A phenylalanine on a β-strand, with a proline just before it and leucine, tyrosine and charged residues on nearby strands, is the most distinctive residue of the site considered here. The target is a DUF5680 domain-containing protein from Yersiniaceae, possibly represented by just one domain, and the binder is a nanobody of 125 residues. Every structure described, and every gain or loss in performance, is a computed estimate and not a measurement.

Target sequence: MDNHQLAQFIVAAKKATYASQDDNFSQRPLLPGSKYLTFEKPPFFYCDTYFGMSNFAGQEVVYYQDIPIWSMCYRGGVISAENTHNIYVFLRKALMSVPLFAPFRGIPFLCEGELQYLNKYVGDIENFSGEEYINQNADLVYRLTYIGGLLS

Starting nanobody: QVQLVESGGGSVQAGGSLRLSCAASGYNFSLLFIGWFRQAPGKEREGVAALFAESGVTYYADSVKGRFTVSLDNAKNTVYLQMNSLKPEDTALYYCAAYIEYQEPPSLPTLKIYWGQGTQVTVSA

The predicted pose of the binder on its target:
């Protein structure tokens, strides 16, 4: 298994789970009050466990042959309740454009109407951290921080 | 006080070139992102080209890919937009925008976006 194969799998998993409106997820919560999303393409398995809705926190884990090999933790949400629906619709568009070279969140920059998405990170698939933002005109309306990398 | 000053706009014929400049000054914190946006009459403002200061990662709108090039002089905090093969549909008021992180420990960082005044680009058929 190499980092290119891992990146390809992560991109597929994120497109299948993050941007889908259909409920094809596992309904068994791992922890009380959590939501649990999975995607499988053997020998790879992906899961995402998170809490909250408009403000949320969670962790993604990738397994190879049943051994955890990669993880990303995240914390984020909207800054105010105003326009929450449109913010998350726009966020999904950015996340559907997740790049293979940085398969953490969305495309580095996306602009549509009054909304702008930015994704800033340091590092690579082995060890990374970053932040993503959505602005409406000049106002910051959404922020998320993430960190992750290979496990050993 | 953060100031953004655009320059280099003007009138050109289709197929021509222009180079826009945006100089950022007056801040004590890290520049996160700087980029170009445009607004044509009766349309919403759209992102054109952008650059992340630390990573050097660039972005281009599909309508300008291959024709426009963004670059940054970090020492002068100036971003440039080289616009080649201009088309009448590129006619717009062009703005630069800078996203600046402010950090006052122990507080979490804050993010501010600053806009320039805009510079007009007019492309005649």
């Amino acid at each position: 298994m190499d980092n290119h194969q891992l990146a390809q799998f992560i991109v597929a998993a994120k497109k299948a789970t993050y941007a889908s409106q259909d409920d094809n997820f596992s309904q068994r919560p791992l922890l009380p009050g959590s939501k649990y999303l999975t995607f499988e393409k053997p020998p790879f398995f992906y899961c995402d466990t998170y809490f909250g809705m408009s403000n949320f926190a969670g962790q993604e884990v990738v397994y190879y042959q049943d051994i955890p090999i990669w993880s990303m933790c995240y914390r984020g949400g909207v800054i105010s309740a105003e326009n929450t629906h449109n913010i998350y619709v726009f966020l999904r568009k950015a996340l559907m454009s997740v790049p293979l070279f940085a398969p953490f969140r969305g495309i580095p920059f996306l602009c549509e109407g009054e909304l702008q998405y930015l994704n800033k990170y340091v590092g690579d698939i082995e060890n990374f951290s970053g932040e993503e933002y959505i602005n409406q005109n000049a106002d910051l309306v959404y922020r998320l921080t993430y960190i992750g990398g290979l496990l050993s | 006080q953060v100031q953004l000053v655009e320059s280099g706009g003007g009138s050109v014929q289709a197929g021509g070139s222009l180079r826009l400049s945006c100089a950022a000054s007056g801040y004590n914190f890290s520049l996160l992102f700087i980029g170009w946006f445009r607004q044509a009459p009766g349309k919403e403002r759209e992102g054109v080209a952008a650059l992340f200061a630390e990573s050097g990662v660039t972005y281009y709108a599909d309508s300008v890919k291959g024709r426009f090039t963004v670059s940054l002089d970090n020492a002068k905090n100036t971003v440039y937009l080289q616009m080649n093969s201009l088309k009448p549909e590129d006619t717009a008021l062009y703005y630069c925008a800078a996203y600046i992180e402010y950090q006052e420990p122990p507080s979490l960082p804050t993010l501010k976006i600053y806009w320039g005044q805009g510079t007009q680009v007019t492309v005649s058929a």

Residues are numbered sequentially along each chain, not by an antibody scheme. Each variant is built from, and compared with, the best design so far, called the incumbent. All replacements are in the nanobody.

The first variant combines F33V in CDR1 with K112R in CDR3. The starting design cannot be placed reliably on the target, so neither old residue has contacts to describe. The variant outperforms it in silico and becomes the incumbent. V33 rests against target F109 and L118, whereas R112 makes no persistent contact. A compact hydrophobic side chain may fit against this nonpolar pair where a phenyl ring is too bulky, although the two replacements are not tested separately.

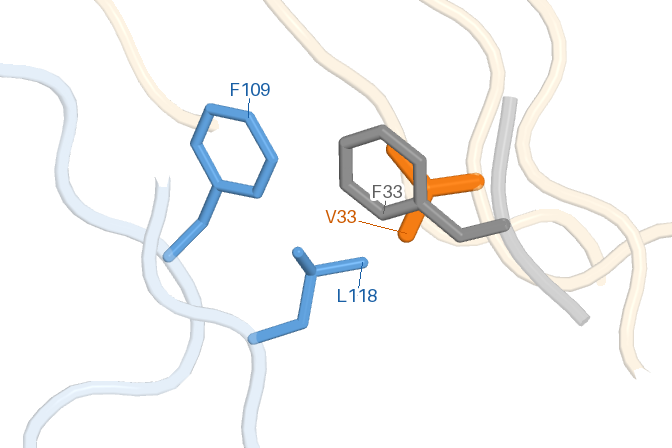
F33V beside target F109 and L118, with the old side chain in gray, the new one in orange and target residues in blue. Only one of the repeated predictions is pictured each time, with dashes for its possible hydrogen bonds; the text follows the consensus of the predictions, so the two can differ.

The next variant carries L32Y in CDR1, Y59S in CDR2 and I113M in CDR3. In the incumbent, L32 lies against target K120, Y59 against target F109, and I113 against target N135 and A138. In silico it underperforms by a wide margin, and its position on the target becomes uncertain. Serine cannot supply the aromatic surface that Y59 offers F109, and the other replacements alter side-chain shape at existing contacts. Any of them could be responsible.

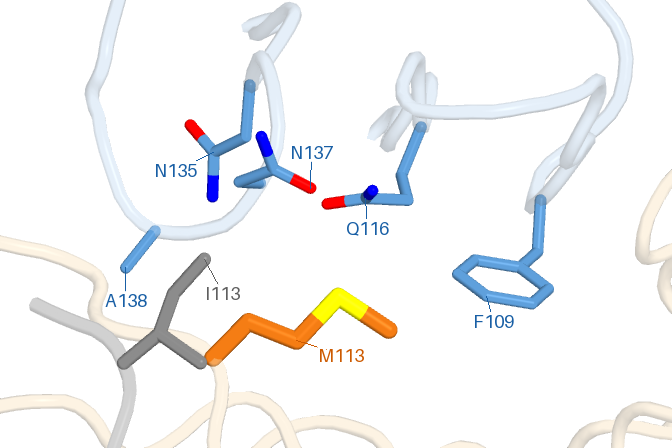
I113M, shown with target F109, Q116, N135, N137 and A138.

V33A is then joined by T110E and L111I in CDR3. V33 touches target F109 and L118, T110 only grazes target L140 and R143, and L111 sits against target L118 and Y133. The combination greatly underperforms the incumbent in silico, with no dependable binding mode. Shortening residue 33 and moving the branch point of residue 111 may loosen the packing around L118 from both sides. A glutamate near R143 might be expected to help, but any such benefit is hidden in the joint result.

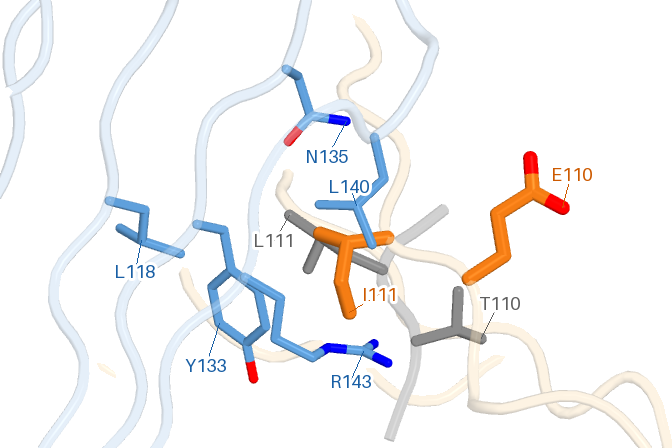
L111I and T110E, shown with target L118, Y133, N135, L140 and R143.

Y99M changes a single CDR3 residue, a tyrosine that contacts target F109 and L118 and forms a hydrogen bond with target Q116. This variant underperforms severely in silico and yields no trustworthy complex. Methionine is hydrophobic but flexible, and has neither the flat ring nor the hydroxyl. The loss of either feature could account for the result.

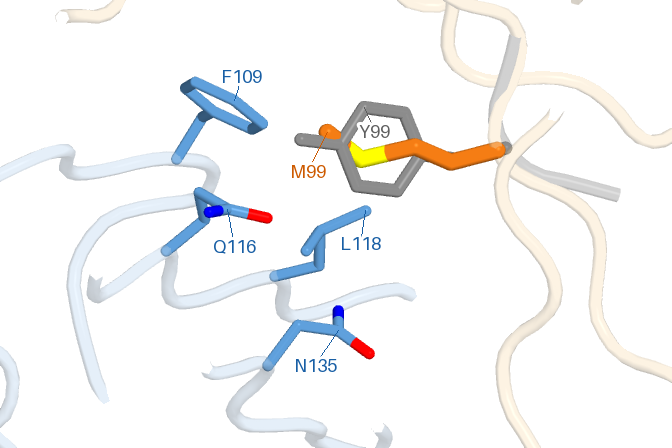
Y99M laid onto the earlier design's pose, with target F109, Q116, L118 and N135.

I113T replaces the isoleucine that lies against target N135 and A138. The variant outperforms the incumbent in silico and takes its place, retaining F33V and K112R. T113 keeps the contact with A138 and now forms a hydrogen bond with N135, while nanobody E101 gains contact with target Y133. Threonine is β-branched like isoleucine but has a hydroxyl, which probably makes it a better partner for an asparagine amide. Because it is the only change, the gain can be assigned to this replacement.

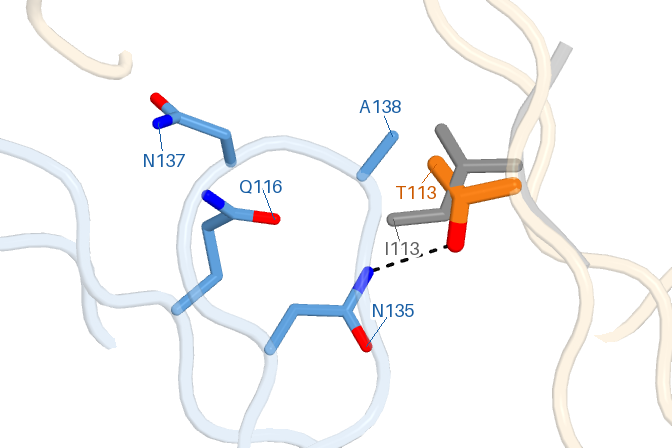
I113T, shown with target Q116, N135, N137 and A138.

V33D puts a carboxylate in place of the valine that meets target F109 and L118. The result underperforms heavily in silico, although a complex is still predicted. D33 gives up both hydrophobic partners and forms a salt bridge with target K120. Nanobody F37 gains contact with target F109, and Y59 with target I107, but L32 loses target K120 and Y133, and F52 loses target N119. Nanobody E101 also ends up close to the like charge of target E131. The new ion pair apparently fails to repay the lost nonpolar contacts and the rearrangement around it.

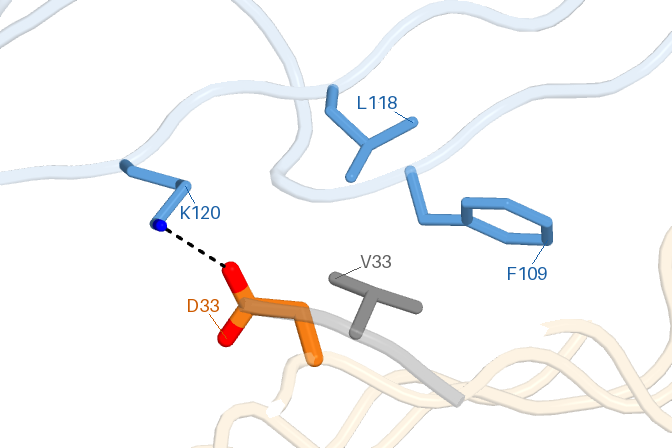
V33D, shown with target F109, L118 and K120.

In CDR2, F52L replaces a phenylalanine that touches target P108, N119 and K120. In silico this variant underperforms the incumbent by a large margin, and its orientation on the target is unresolved. Leucine preserves hydrophobicity, so the likelier deficit is the reach and flat face of the ring, a shape that commonly stacks well against proline.

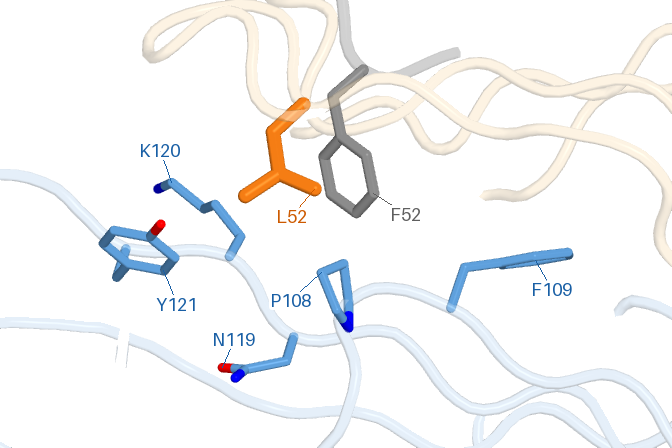
F52L, shown with target P108, F109, N119, K120 and Y121.

Y99L again alters the tyrosine that meets target F109 and L118 and hydrogen-bonds to target Q116. It greatly underperforms in silico, leaving no reliable placement. Leucine is less flexible than methionine yet fares similarly, which suggests that flexibility alone does not explain the earlier result. Both side chains lack the ring and the polar tip.

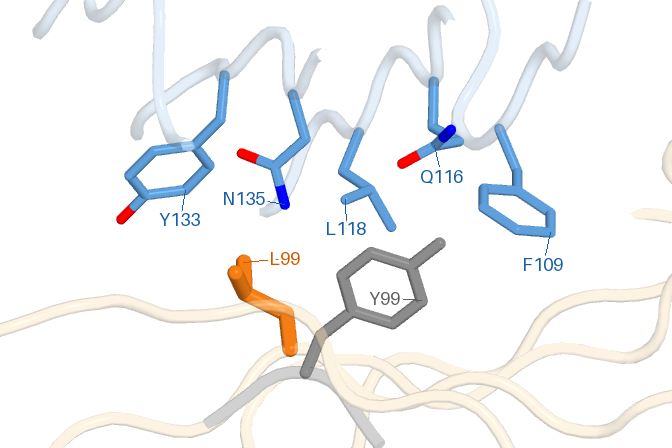
Y99L, shown with target F109, Q116, L118, Y133 and N135.

Y99I puts a β-branched side chain at the same position, where the incumbent's tyrosine contacts target F109, L118 and Q116. This variant also underperforms by far in silico, and no convincing complex emerges. Isoleucine holds its bulk near the backbone and cannot reproduce the hydrogen bond to Q116. Aliphatic surface, whether straight or branched, seems insufficient here.

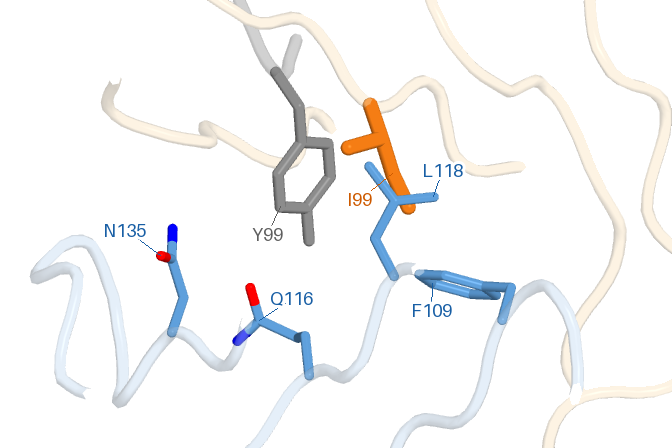
Y99I, shown with target F109, Q116, L118 and N135.

Y99W substitutes a larger aromatic side chain for that tyrosine, with its contacts to target F109 and L118 and its hydrogen bond to target Q116. The variant underperforms substantially in silico. Unlike the aliphatic variants it keeps a defined binding mode, and W99 touches F109, Q116 and L118, but the hydrogen bond is gone. Nanobody F37, F52 and Y59 gain contacts with target F109, L118 and I107, respectively. Meanwhile L32 and E101 lose target Y133, and V57 loses target P108. A plausible reading of the series is that an aromatic ring helps seat the nanobody, while tyrosine's particular size and hydroxyl give the better fit.

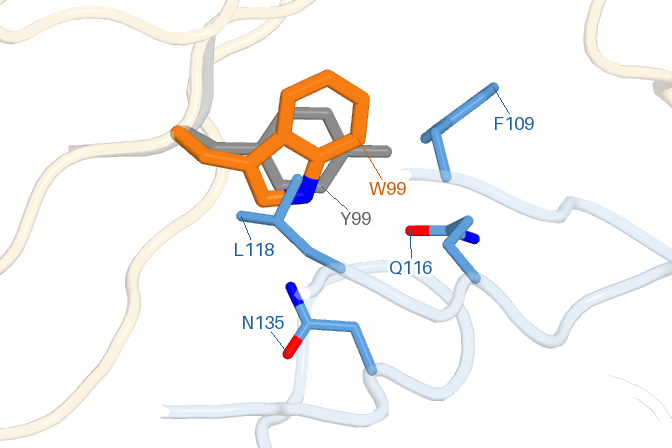
Y99W, shown with target F109, Q116, L118 and N135.

L32V and V33I shorten one CDR1 side chain and lengthen its neighbor. In the incumbent, L32 contacts target K120 and Y133, and V33 contacts target F109 and L118. Together the replacements underperform by a wide margin in silico, and the complex can no longer be modelled with confidence. V32 may fall short of its partners, or I33 may crowd a space that suits valine. The pair does not distinguish these explanations, but shows that chemically conservative changes can be costly in this loop.

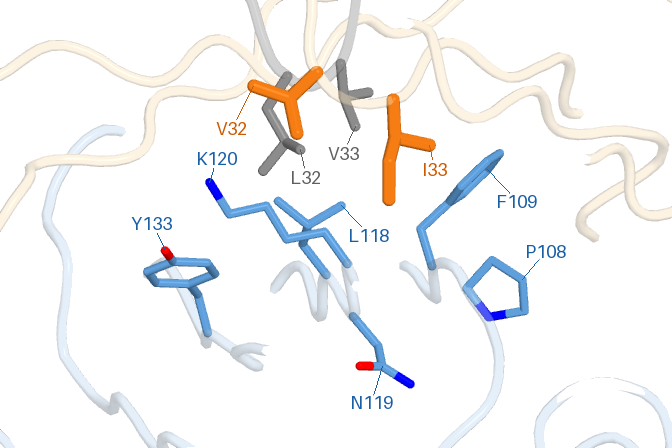
V33I and L32V, shown with target P108, F109, L118, N119, K120 and Y133.

E101K, L108N and T110N all fall in CDR3. E101 lies against target K120 and Y133, making a salt bridge with the first and a hydrogen bond with the second. L108 rests on target R143, and T110 lightly brushes target L140 and R143. The variant severely underperforms the incumbent in silico and has no well-defined placement. Charge reversal is a natural suspect, since it would set a lysine beside K120. However, N108 also removes nonpolar surface next to R143, and no replacement is isolated.

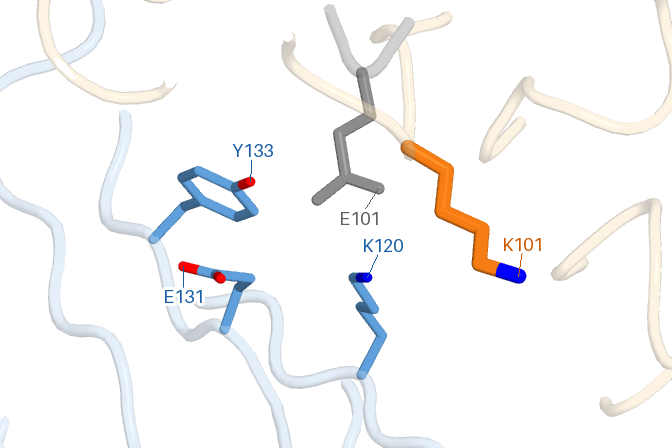
E101K laid onto the earlier design's pose, with target K120, E131 and Y133.

F52Y in CDR2 is paired with P109T in CDR3. F52 touches target P108, N119 and K120, while nanobody P109 contacts target E131 and forms a backbone hydrogen bond with target R143. In silico the pair underperforms greatly, with no credible binding mode. The added hydroxyl at position 52 may lack room or a partner, and removing the proline may relax a CDR3 conformation that suits the site. Either or both could contribute.

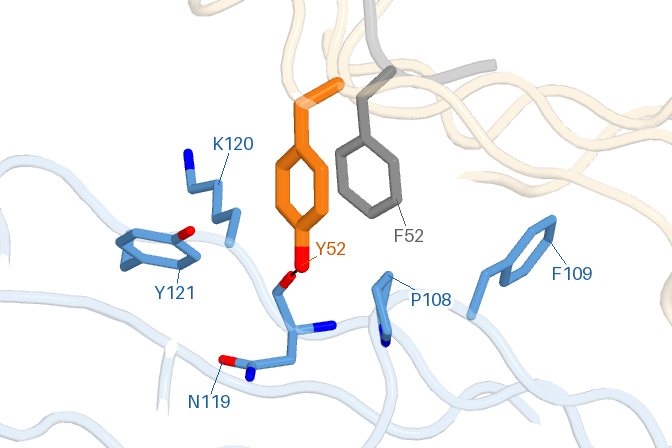
F52Y, shown with target P108, F109, N119, K120 and Y121.

Another variant combines V57F in CDR2 with Y102L and L108I in CDR3. V57 touches target P108, Y102 has no lasting contact with the target, and L108 lies against target R143. This design outperforms the incumbent in silico, and all three replacements are carried forward. Their partners are unchanged: F57 meets P108, I108 meets R143, and L102 still makes no stable contact. Elsewhere, nanobody F52 loses target N119, and nanobody P109 loses its backbone hydrogen bond to R143. A phenyl ring may cover the target proline better than valine does, but the contacts do not explain the gain or single out a replacement.

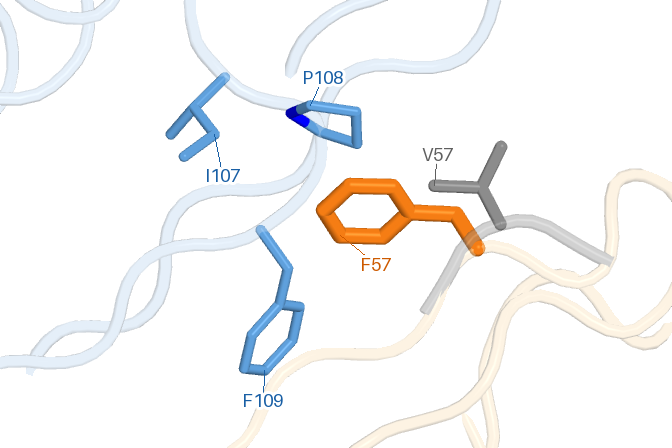
V57F, shown with target I107, P108 and F109.

F52L, F57W and Y59K alter a group of CDR2 aromatics. In the incumbent, F52 contacts target P108 and F109, F57 contacts target P108, and Y59 contacts target F109 and C111. The variant underperforms drastically in silico and cannot be positioned reliably. F52L alone is already damaging in an earlier background and may suffice to explain this. Putting a charged lysine by F109 and enlarging the ring beside P108 could add to the loss, but their effects remain unresolved.

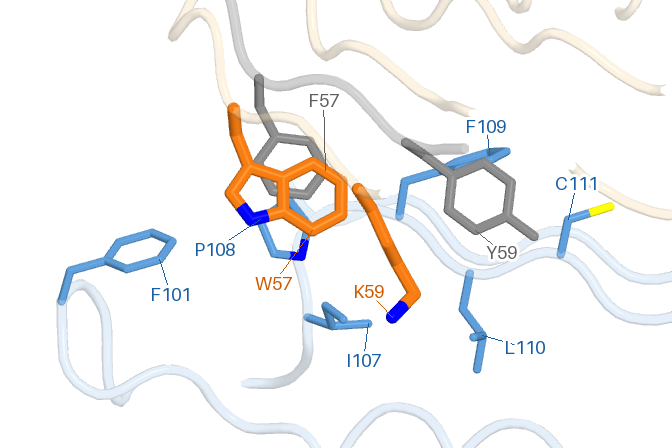
F57W and Y59K, shown with target F101, I107, P108, F109, L110 and C111.

The best design overall is the variant that introduces V57F, Y102L and L108I on top of F33V, K112R and I113T. It far outperforms the starting nanobody in silico, and its interface is predicted with confidence.

Final nanobody: QVQLVESGGGSVQAGGSLRLSCAASGYNFSLLVIGWFRQAPGKEREGVAALFAESGFTYYADSVKGRFTVSLDNAKNTVYLQMNSLKPEDTALYYCAAYIELQEPPSIPTLRTYWGQGTQVTVSA

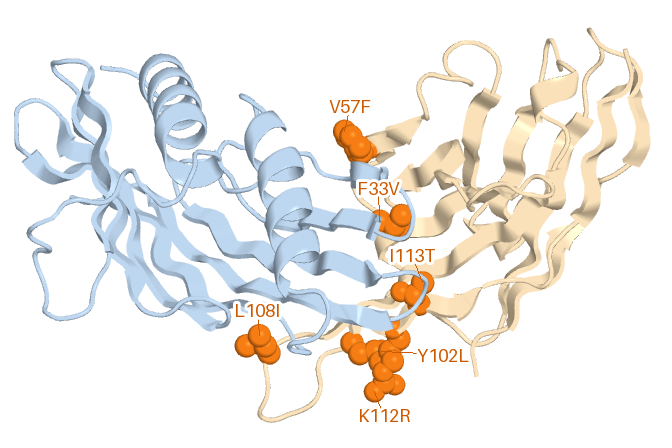
The whole final complex, with the target in pale blue, the nanobody in pale orange and the side chains that differ from the start as orange spheres.

For this target, the predictions favor a closely fitted hydrophobic and aromatic surface over target P108, F109 and L118. Nanobody position 99 has the clearest preference, for a tyrosine that touches F109 and L118 and hydrogen-bonds to target Q116. Position 33 does best with a compact valine, and position 52 with phenylalanine. F57 and Y59 extend the aromatic cover over target P108, F109 and C111, with support from nanobody A50 and framework F37, although their individual contributions are less certain.

Around this core, the favored design matches polar groups to specific partners. Threonine at 113 hydrogen-bonds to target N135, a preference supported by a single replacement. Glutamate at 101 pairs with target K120 and Y133, and T110 hydrogen-bonds to target R143. Nonpolar side chains complete the surface, with nanobody L32 against K120, I108 against R143, P109 against target E131, L111 against target L118, Y133 and L140, and framework W115 against target A138.

The predictions argue most directly against methionine, leucine, isoleucine or tryptophan at position 99, leucine at 52, and aspartate at 33, even though that aspartate gains a salt bridge. On the weaker evidence of combined replacements, they also discourage resizing residues 32 and 33, removing the ring at 59, reversing the charge at 101, and replacing the nanobody's proline at 109.